A lysine on a helix of the target sits among aromatic side chains from an antibody Fv. The target is a bacterial HicA family toxin from a type II toxin-antitoxin system. All structures and binding effects here are computed with a model, not measured.

Target sequence: MTKSRKLLDRIRNNPKAVSFDDLDKALRDCGFTRRQPRGGSSHYFYTYGEQTLSVPYKRPYVREIYVKHALALIEQAMEEDV

Starting Fv: VH: EVQLVQSGAEVKKPGASVKVSCKASGYTFRYYFYHWVRQAPGQGLEWIGYIYPKYGWITYRRKFQGRVTMTADTSTSTVYMELSSLRSEDTAVYYCARGEPGTFPGTLAYWGQGTLVTVSS VL: DVQVTQSPSSLSASVGDRVTITCRSSQSVTNNLGKDLLSWYLHKPGKAPQLLIYEASTRASGVPDRFSGSGSGTDFTLTISSLQPEDFATYYCQQDGDPPFTFGQGTKVEIK

Structure prediction before any mutation:
């Protein structure tokens, strides 16, 4: 829990420098379910309720706009967990 | 109903600044990317930048970097764009716009009515 | 930066005509997910722009079936299958995969 909070804070503060593994962990820690990629696909699908998000795998960092989009959806999900 | 209502038309002299407001209603303000787009007379649409109010994430088109400042006020559900060191070529209608949940952040589904800014001697 | 270029710059058409507008991007707008991050807008003087198509081919809510989008990668097309009086406007494509989210120069559709 403390490490998850630190991870989200790091992503929020520097969305230009976020690895796929960090973003994947953040999404899954917040309740998103990941589907396995199919047939050599470089993308991963995440679901939370009715929300669906796709994140392309990329090294060393996921493109900033995908990170920002994902974190915005994480924040919505976290606020609805009451 | 989603609404974006912008401040009224402005007339400015070269070298001045203008601050345009965009008040959001009908939804939770802070969870969306707000964009500014302008159209000069006889020209096409030109993207200026965006702000994400919850975290203050901002990206400006390079052309405007150093002259544009975007801010947000969550308590009034309002985003602002300030453009400084105005020139006659900054005369345009300025629009704010917002995406839909589930669409990519650059997709502009909802638009304000536009604010005419005129820069003249 | 990704540039997008529309063709034609203007056209004249009659009500009922099939109208085709093309958009070409300087780089592929297909992301690694196979989504083509290209949108189409309608704009009339004195009104706000209106989203018509996003992700190359998905119609926005409330947009009539006569509007369709197609293409992938760098070459995209907006088609109006039967032009209506309210469709005389300027149309813009936009790449929305990477900032800056650039627009094409516009295509003005005028009444013949």

Antibody residues are marked HC (heavy chain) or LC (light chain) and numbered sequentially along each chain; unmarked residues belong to the target. Each candidate is made from, and compared with, the best design so far, called the parent.

How does HC Y31L affect the computed favourability of binding?

Prediction: It goes up. HC Tyr31 lies against Glu75 and Glu79 and hydrogen-bonds to the latter. Leucine rests on Gln76 and Glu79, with a backbone hydrogen bond to Gln76. Elsewhere, HC Phe33 gains Ala72, while some LC contacts lapse. The smaller side chain may seat this loop better on the helix. This candidate becomes the parent.

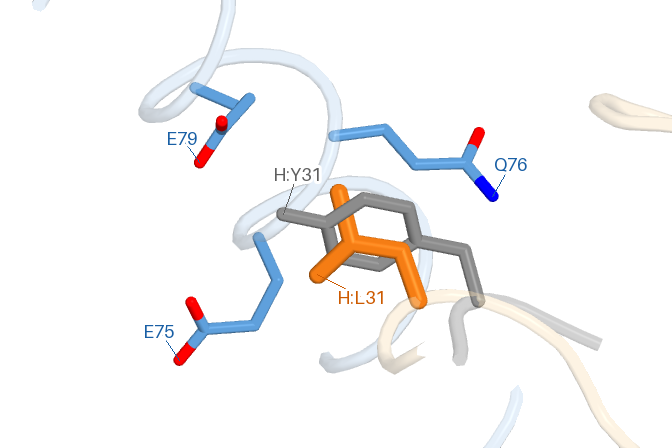
HC Y31L beside Glu75, Gln76 and Glu79, with the old side chain gray, the new one orange and target residues blue. Here and below, any dashes link polar atoms that lie close in one sampled model; the description keeps to bonds found in a majority of the models.

What do HC Y52M and LC L33S together mean for target engagement?

Prediction: Probably weaker engagement. Methionine keeps the tyrosine's contact with Ala72, but HC Lys54 loses Glu75. LC Ser33 still touches His43, adds Phe45 and hydrogen-bonds to Ser54 where leucine packed. The new bond may not repay the lost bulk, though neither replacement can be singled out. The parent stays.

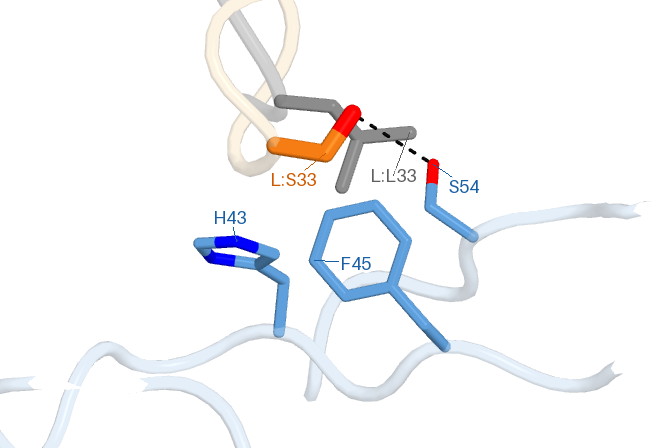
LC L33S with His43, Phe45 and Ser54.

Is a candidate with HC Y52W and HC P105I expected to bind more tightly or more loosely than the parent?

Prediction: Far more loosely. In the parent, HC Tyr52 covers Ala72, and HC Pro105 meets Ile65 and His69. The candidate cannot be placed reliably, so its contacts are unknown. Tryptophan might crowd the helix, or removing proline might relax the loop. Neither replacement is kept.

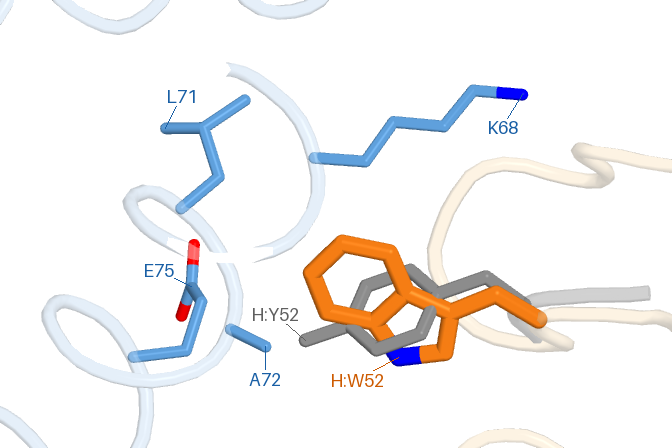
HC Y52W near Lys68, Leu71, Ala72 and Glu75.

With HC L31Y, HC P105I and LC L33F, does the modelled antibody become less sticky toward the target?

Prediction: Yes, less sticky. HC Tyr31 regains its hydrogen bond to Glu79, HC Ile105 adds Lys68 to proline's contacts, and LC Phe33 adds Phe45 to leucine's. HC Lys54 loses Glu75. These changes, mostly gains, do not readily explain the decline, although undoing the helpful HC Y31L may contribute. The parent stands.

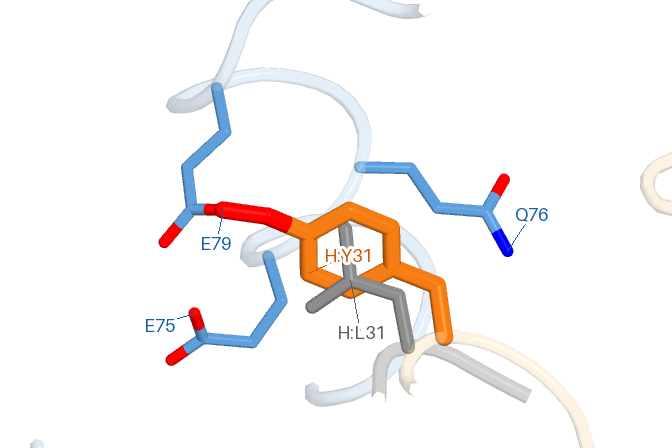
HC L31Y with Glu75, Gln76 and Glu79.

How does the computed favourability of binding respond to HC W57M with LC N32H?

Prediction: It goes down sharply. HC Trp57 spans Arg12, Pro15, Lys68 and Leu71 and hydrogen-bonds to the Arg12 backbone, while LC Asn32 touches Pro56. No dependable arrangement emerges for the candidate. Methionine lacks both the broad ring and its NH donor, a plausible cause, but the histidine may share responsibility. Both are dropped.

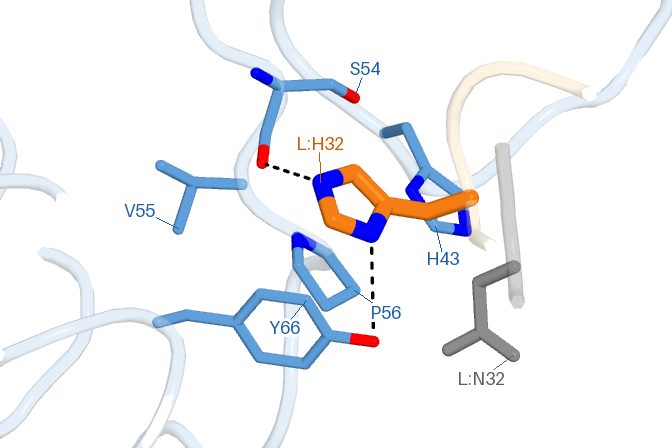
LC N32H among His43, Ser54, Val55, Pro56 and Tyr66.

What consequence does LC F101D have for target engagement?

Prediction: Probably weaker engagement. LC Phe101 only grazes Ile65. Aspartate makes no lasting target contact, and HC Pro105 loses Ile65 as well. The ring may support the neighbouring HC loop in a nonpolar setting that suits a charge poorly. Phenylalanine stays.

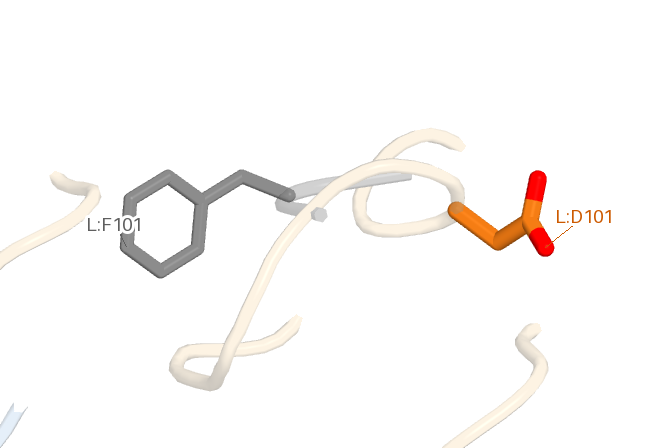
LC F101D, with the parent laid onto the new pose and no target residue near enough to draw.

Relative to the parent, do HC T103L and LC L33T give a tighter or a looser modelled binder?

Prediction: Tighter. HC Leu103 keeps threonine's hydrogen bond to His69, which uses the antibody's backbone. LC Thr33 retains His43 and Ser54 and adds Pro56. His69 loses its packing with HC Phe104 but gains a backbone hydrogen bond from HC Pro101. Better loop seating may account for the gain, through either replacement or both. This candidate is the new parent.

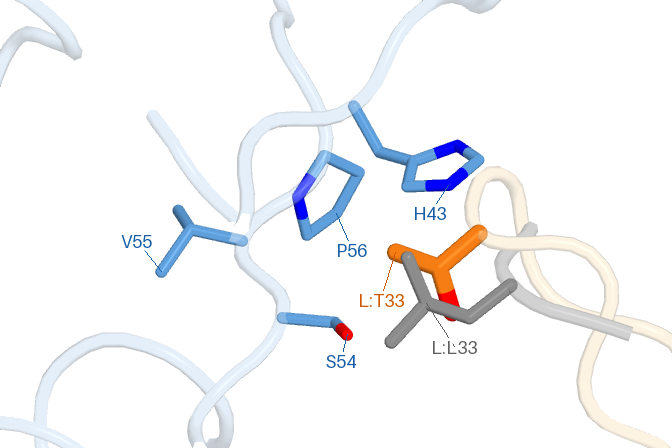
LC L33T with His43, Ser54, Val55 and Pro56.

Do HC Y50V, HC W57V and HC P101L make the modelled antibody more or less sticky?

Prediction: Much less sticky. In the parent, HC Tyr50 touches Ile65 and hydrogen-bonds to Lys68, HC Trp57 covers the adjoining patch, and HC Pro101 meets His69 and Gln76. The candidate's placement is too uncertain to assign contacts. Valines are probably too short to stand in for these aromatic rings, and their side chains cannot hydrogen-bond. The parent is retained.

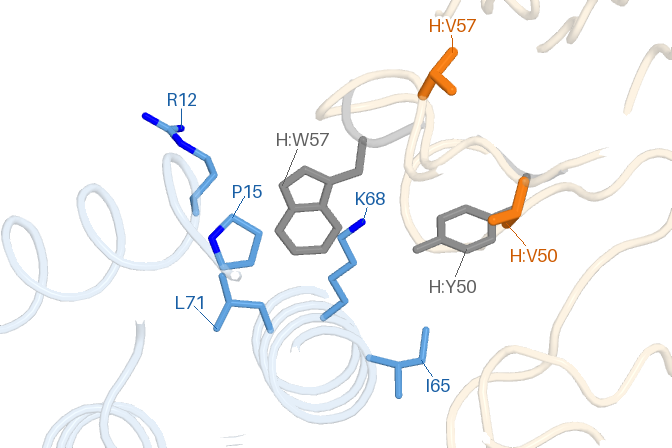
HC W57V and HC Y50V, laid onto the parent's pose, near Arg12, Pro15, Ile65, Lys68 and Leu71.

What happens to the computed favourability of binding with LC G97L?

Prediction: It goes down. Glycine and leucine both merely brush Arg63 and Ile65, so the contacts offer no explanation. Glycine may allow a backbone shape or close fit that leucine cannot, and it is kept.

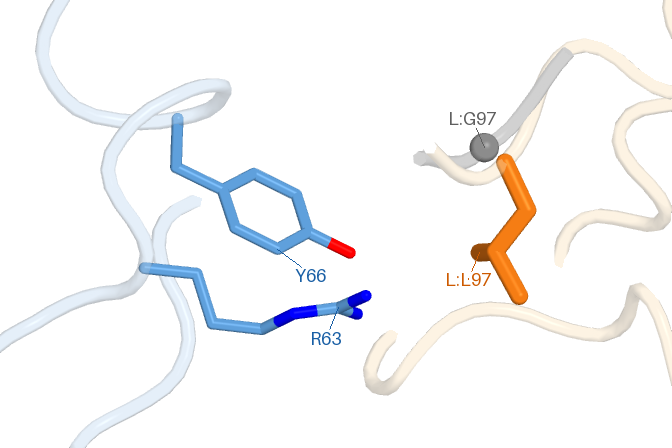
LC G97L near Arg63 and Tyr66.

How does target engagement fare with HC Y50F and HC F104V?

Prediction: It is probably far weaker. HC Phe50 still touches Ile65 but lacks the hydroxyl that bonded to Lys68. HC Val104 loses phenylalanine's hold on Ile65 and Tyr66. HC Leu103 also loses its bond to His69, and LC Thr33 its contact with Ser54. New contacts, from HC Tyr32 to Gln76 and HC Phe33 to His69, apparently fail to compensate. Either replacement could dominate, and neither is kept.

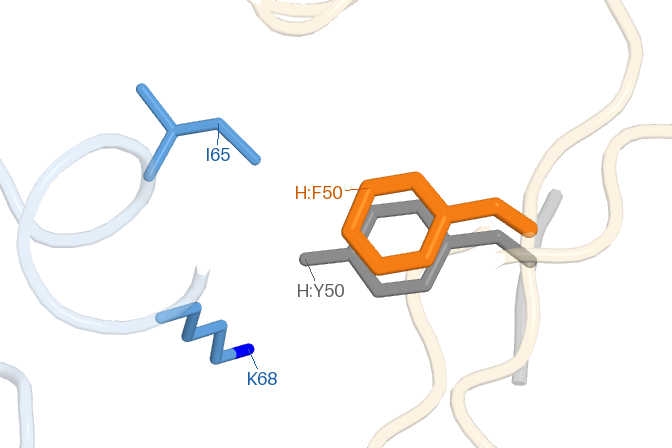
HC Y50F with Ile65 and Lys68.

Is the candidate carrying HC L31Y and HC Y55W expected to be a tighter or a looser binder than the parent?

Prediction: Looser. HC Tyr31 makes the same contacts as leucine here. HC Trp55 keeps tyrosine's packing on Arg12, Leu71 and Glu75 but not its hydrogen bond to Glu75. HC Phe33 loses Ala72, and HC Trp57 loses Pro15. The larger ring may displace its neighbours, though the return to HC Tyr31 could also be costly. The parent stays.

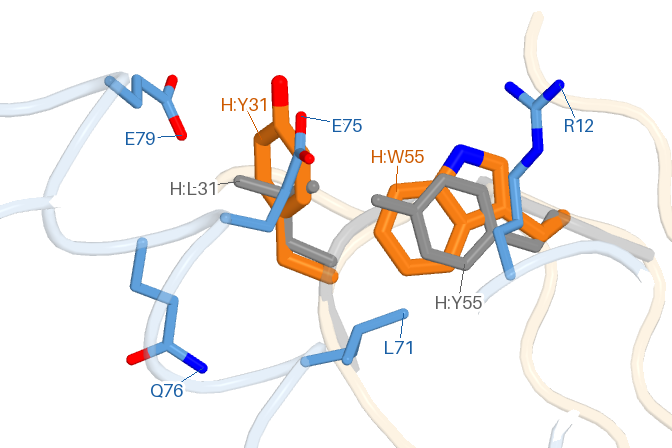
HC Y55W and HC L31Y with Arg12, Leu71, Glu75, Gln76 and Glu79.

With HC R30T, does the modelled antibody become less sticky?

Prediction: No, it is about equally sticky. HC Arg30 only just reaches Glu79 in this parent. Threonine makes no persistent contact, while HC Thr28 picks up a hydrogen bond to Glu79, perhaps offsetting a small loss. Arginine is retained.

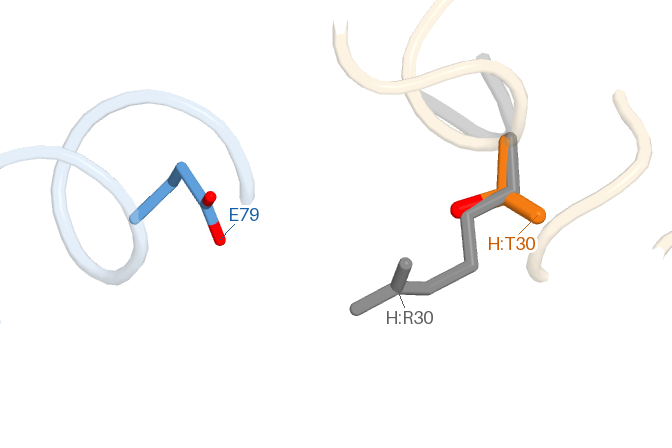
HC R30T beside Glu79.

How is the computed favourability of binding affected by HC Y27D?

Prediction: It is essentially unaffected. Neither tyrosine nor aspartate holds a stable contact with the target, which probably explains why so large a chemical change is tolerated. The replacement is not carried forward.

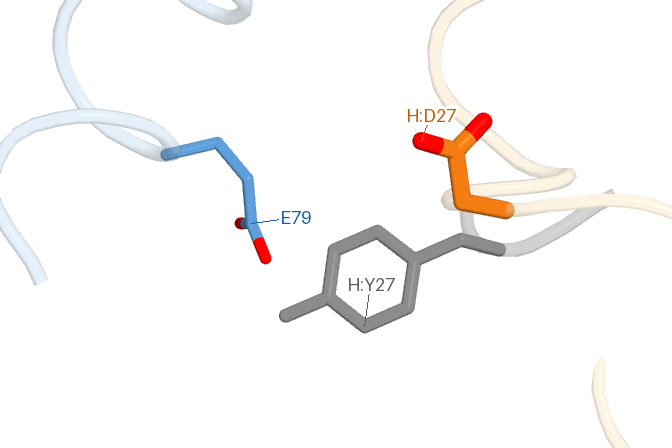
HC Y27D with Glu79.

What follows for target engagement from HC Y27W, HC P105Y and LC N32Y?

Prediction: Probably much weaker engagement. In the parent, HC Tyr27 makes no regular contact, HC Pro105 fits against Ile65 and His69, and LC Asn32 touches Pro56 and has a backbone hydrogen bond with His43. The candidate yields no trustworthy complex. Crowding by the new tyrosines is one possible reason, and all three replacements are discarded.

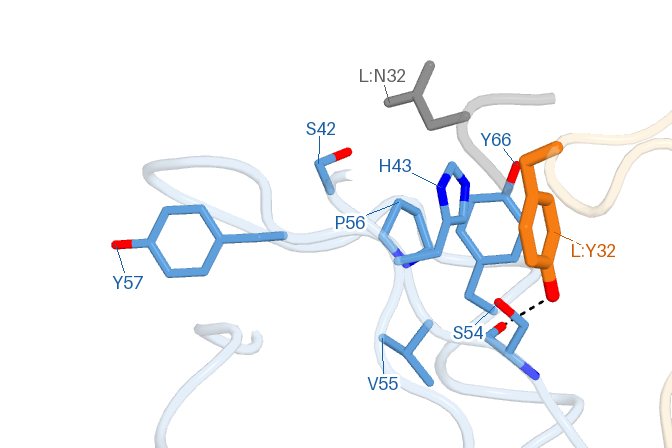
LC N32Y among Ser42, His43, Ser54, Val55, Pro56, Tyr57 and Tyr66.

Compared with the parent, do HC P101L, LC T30F and LC T33L give tighter or looser modelled binding?

Prediction: Tighter. HC Leu101 keeps proline's contact with Gln76, while the backbone hydrogen bond to His69 passes to HC Gly102. LC Phe30 lies against Arg63, where threonine had no regular partner. LC Leu33 exchanges His43 and Pro56 for Phe45, Thr52 and Leu53, and adds a backbone hydrogen bond to Ser54. HC Phe104 regains His69, and LC Asn31 bonds to Tyr66, though HC Leu31 loses its bond to Gln76 and LC Asn32 leaves Pro56. Broader coverage of the strands and a ring against arginine may both help, but their shares cannot be separated. All three are kept.

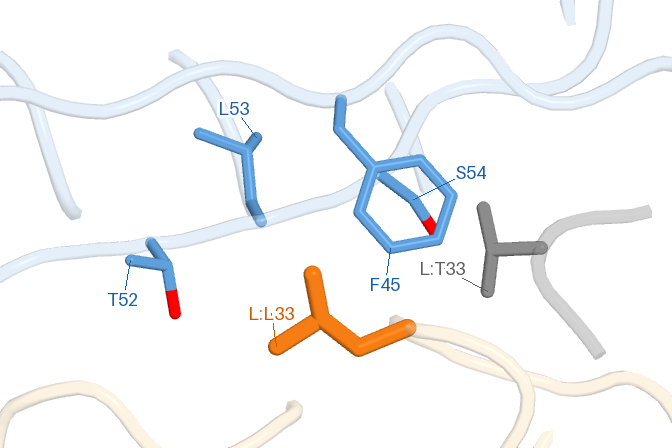
LC T33L with Phe45, Thr52, Leu53 and Ser54, the parent laid onto the new pose.

This candidate is the best overall and is predicted to bind far better than the starting Fv. It differs by HC Y31L, HC P101L, HC T103L and LC T30F, with LC Leu33 back as it began.

Its sequence: VH: EVQLVQSGAEVKKPGASVKVSCKASGYTFRLYFYHWVRQAPGQGLEWIGYIYPKYGWITYRRKFQGRVTMTADTSTSTVYMELSSLRSEDTAVYYCARGELGLFPGTLAYWGQGTLVTVSS VL: DVQVTQSPSSLSASVGDRVTITCRSSQSVFNNLGKDLLSWYLHKPGKAPQLLIYEASTRASGVPDRFSGSGSGTDFTLTISSLQPEDFATYYCQQDGDPPFTFGQGTKVEIK

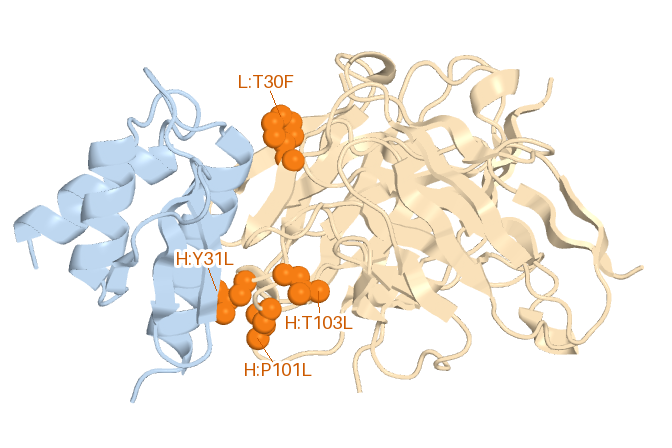
The final complex, with the target pale blue, the antibody pale orange and side chains that differ from the start as orange spheres.

The predictions favour an aromatic core against the target's helices. HC Trp57 covers the patch between Arg12 and Lys68, the hydroxyls of HC Tyr50 and HC Tyr55 can bond to Lys68 and Glu75, and HC Phe104 and HC Pro105 enclose Ile65 and His69. Every candidate altering these positions fares worse, although always with other replacements present.

Around that core, the predictions favour leucine over tyrosine at HC position 31. The best design also pairs HC Arg30 with Glu79, HC Lys54 with Glu75 and LC Asp98 with Arg63, although HC Arg30 appears replaceable in an earlier parent, as does HC Tyr27. Nonpolar side chains at HC positions 101 and 103 and LC positions 30 and 33 are supported only in combination, and LC Thr33 also features in an improved candidate.

The predictions argue against shrinking or enlarging the core residues, putting aspartate in place of LC Phe101, or filling out LC Gly97 with leucine. Those last two positions suggest that even a residue with little target contact can matter to the fit.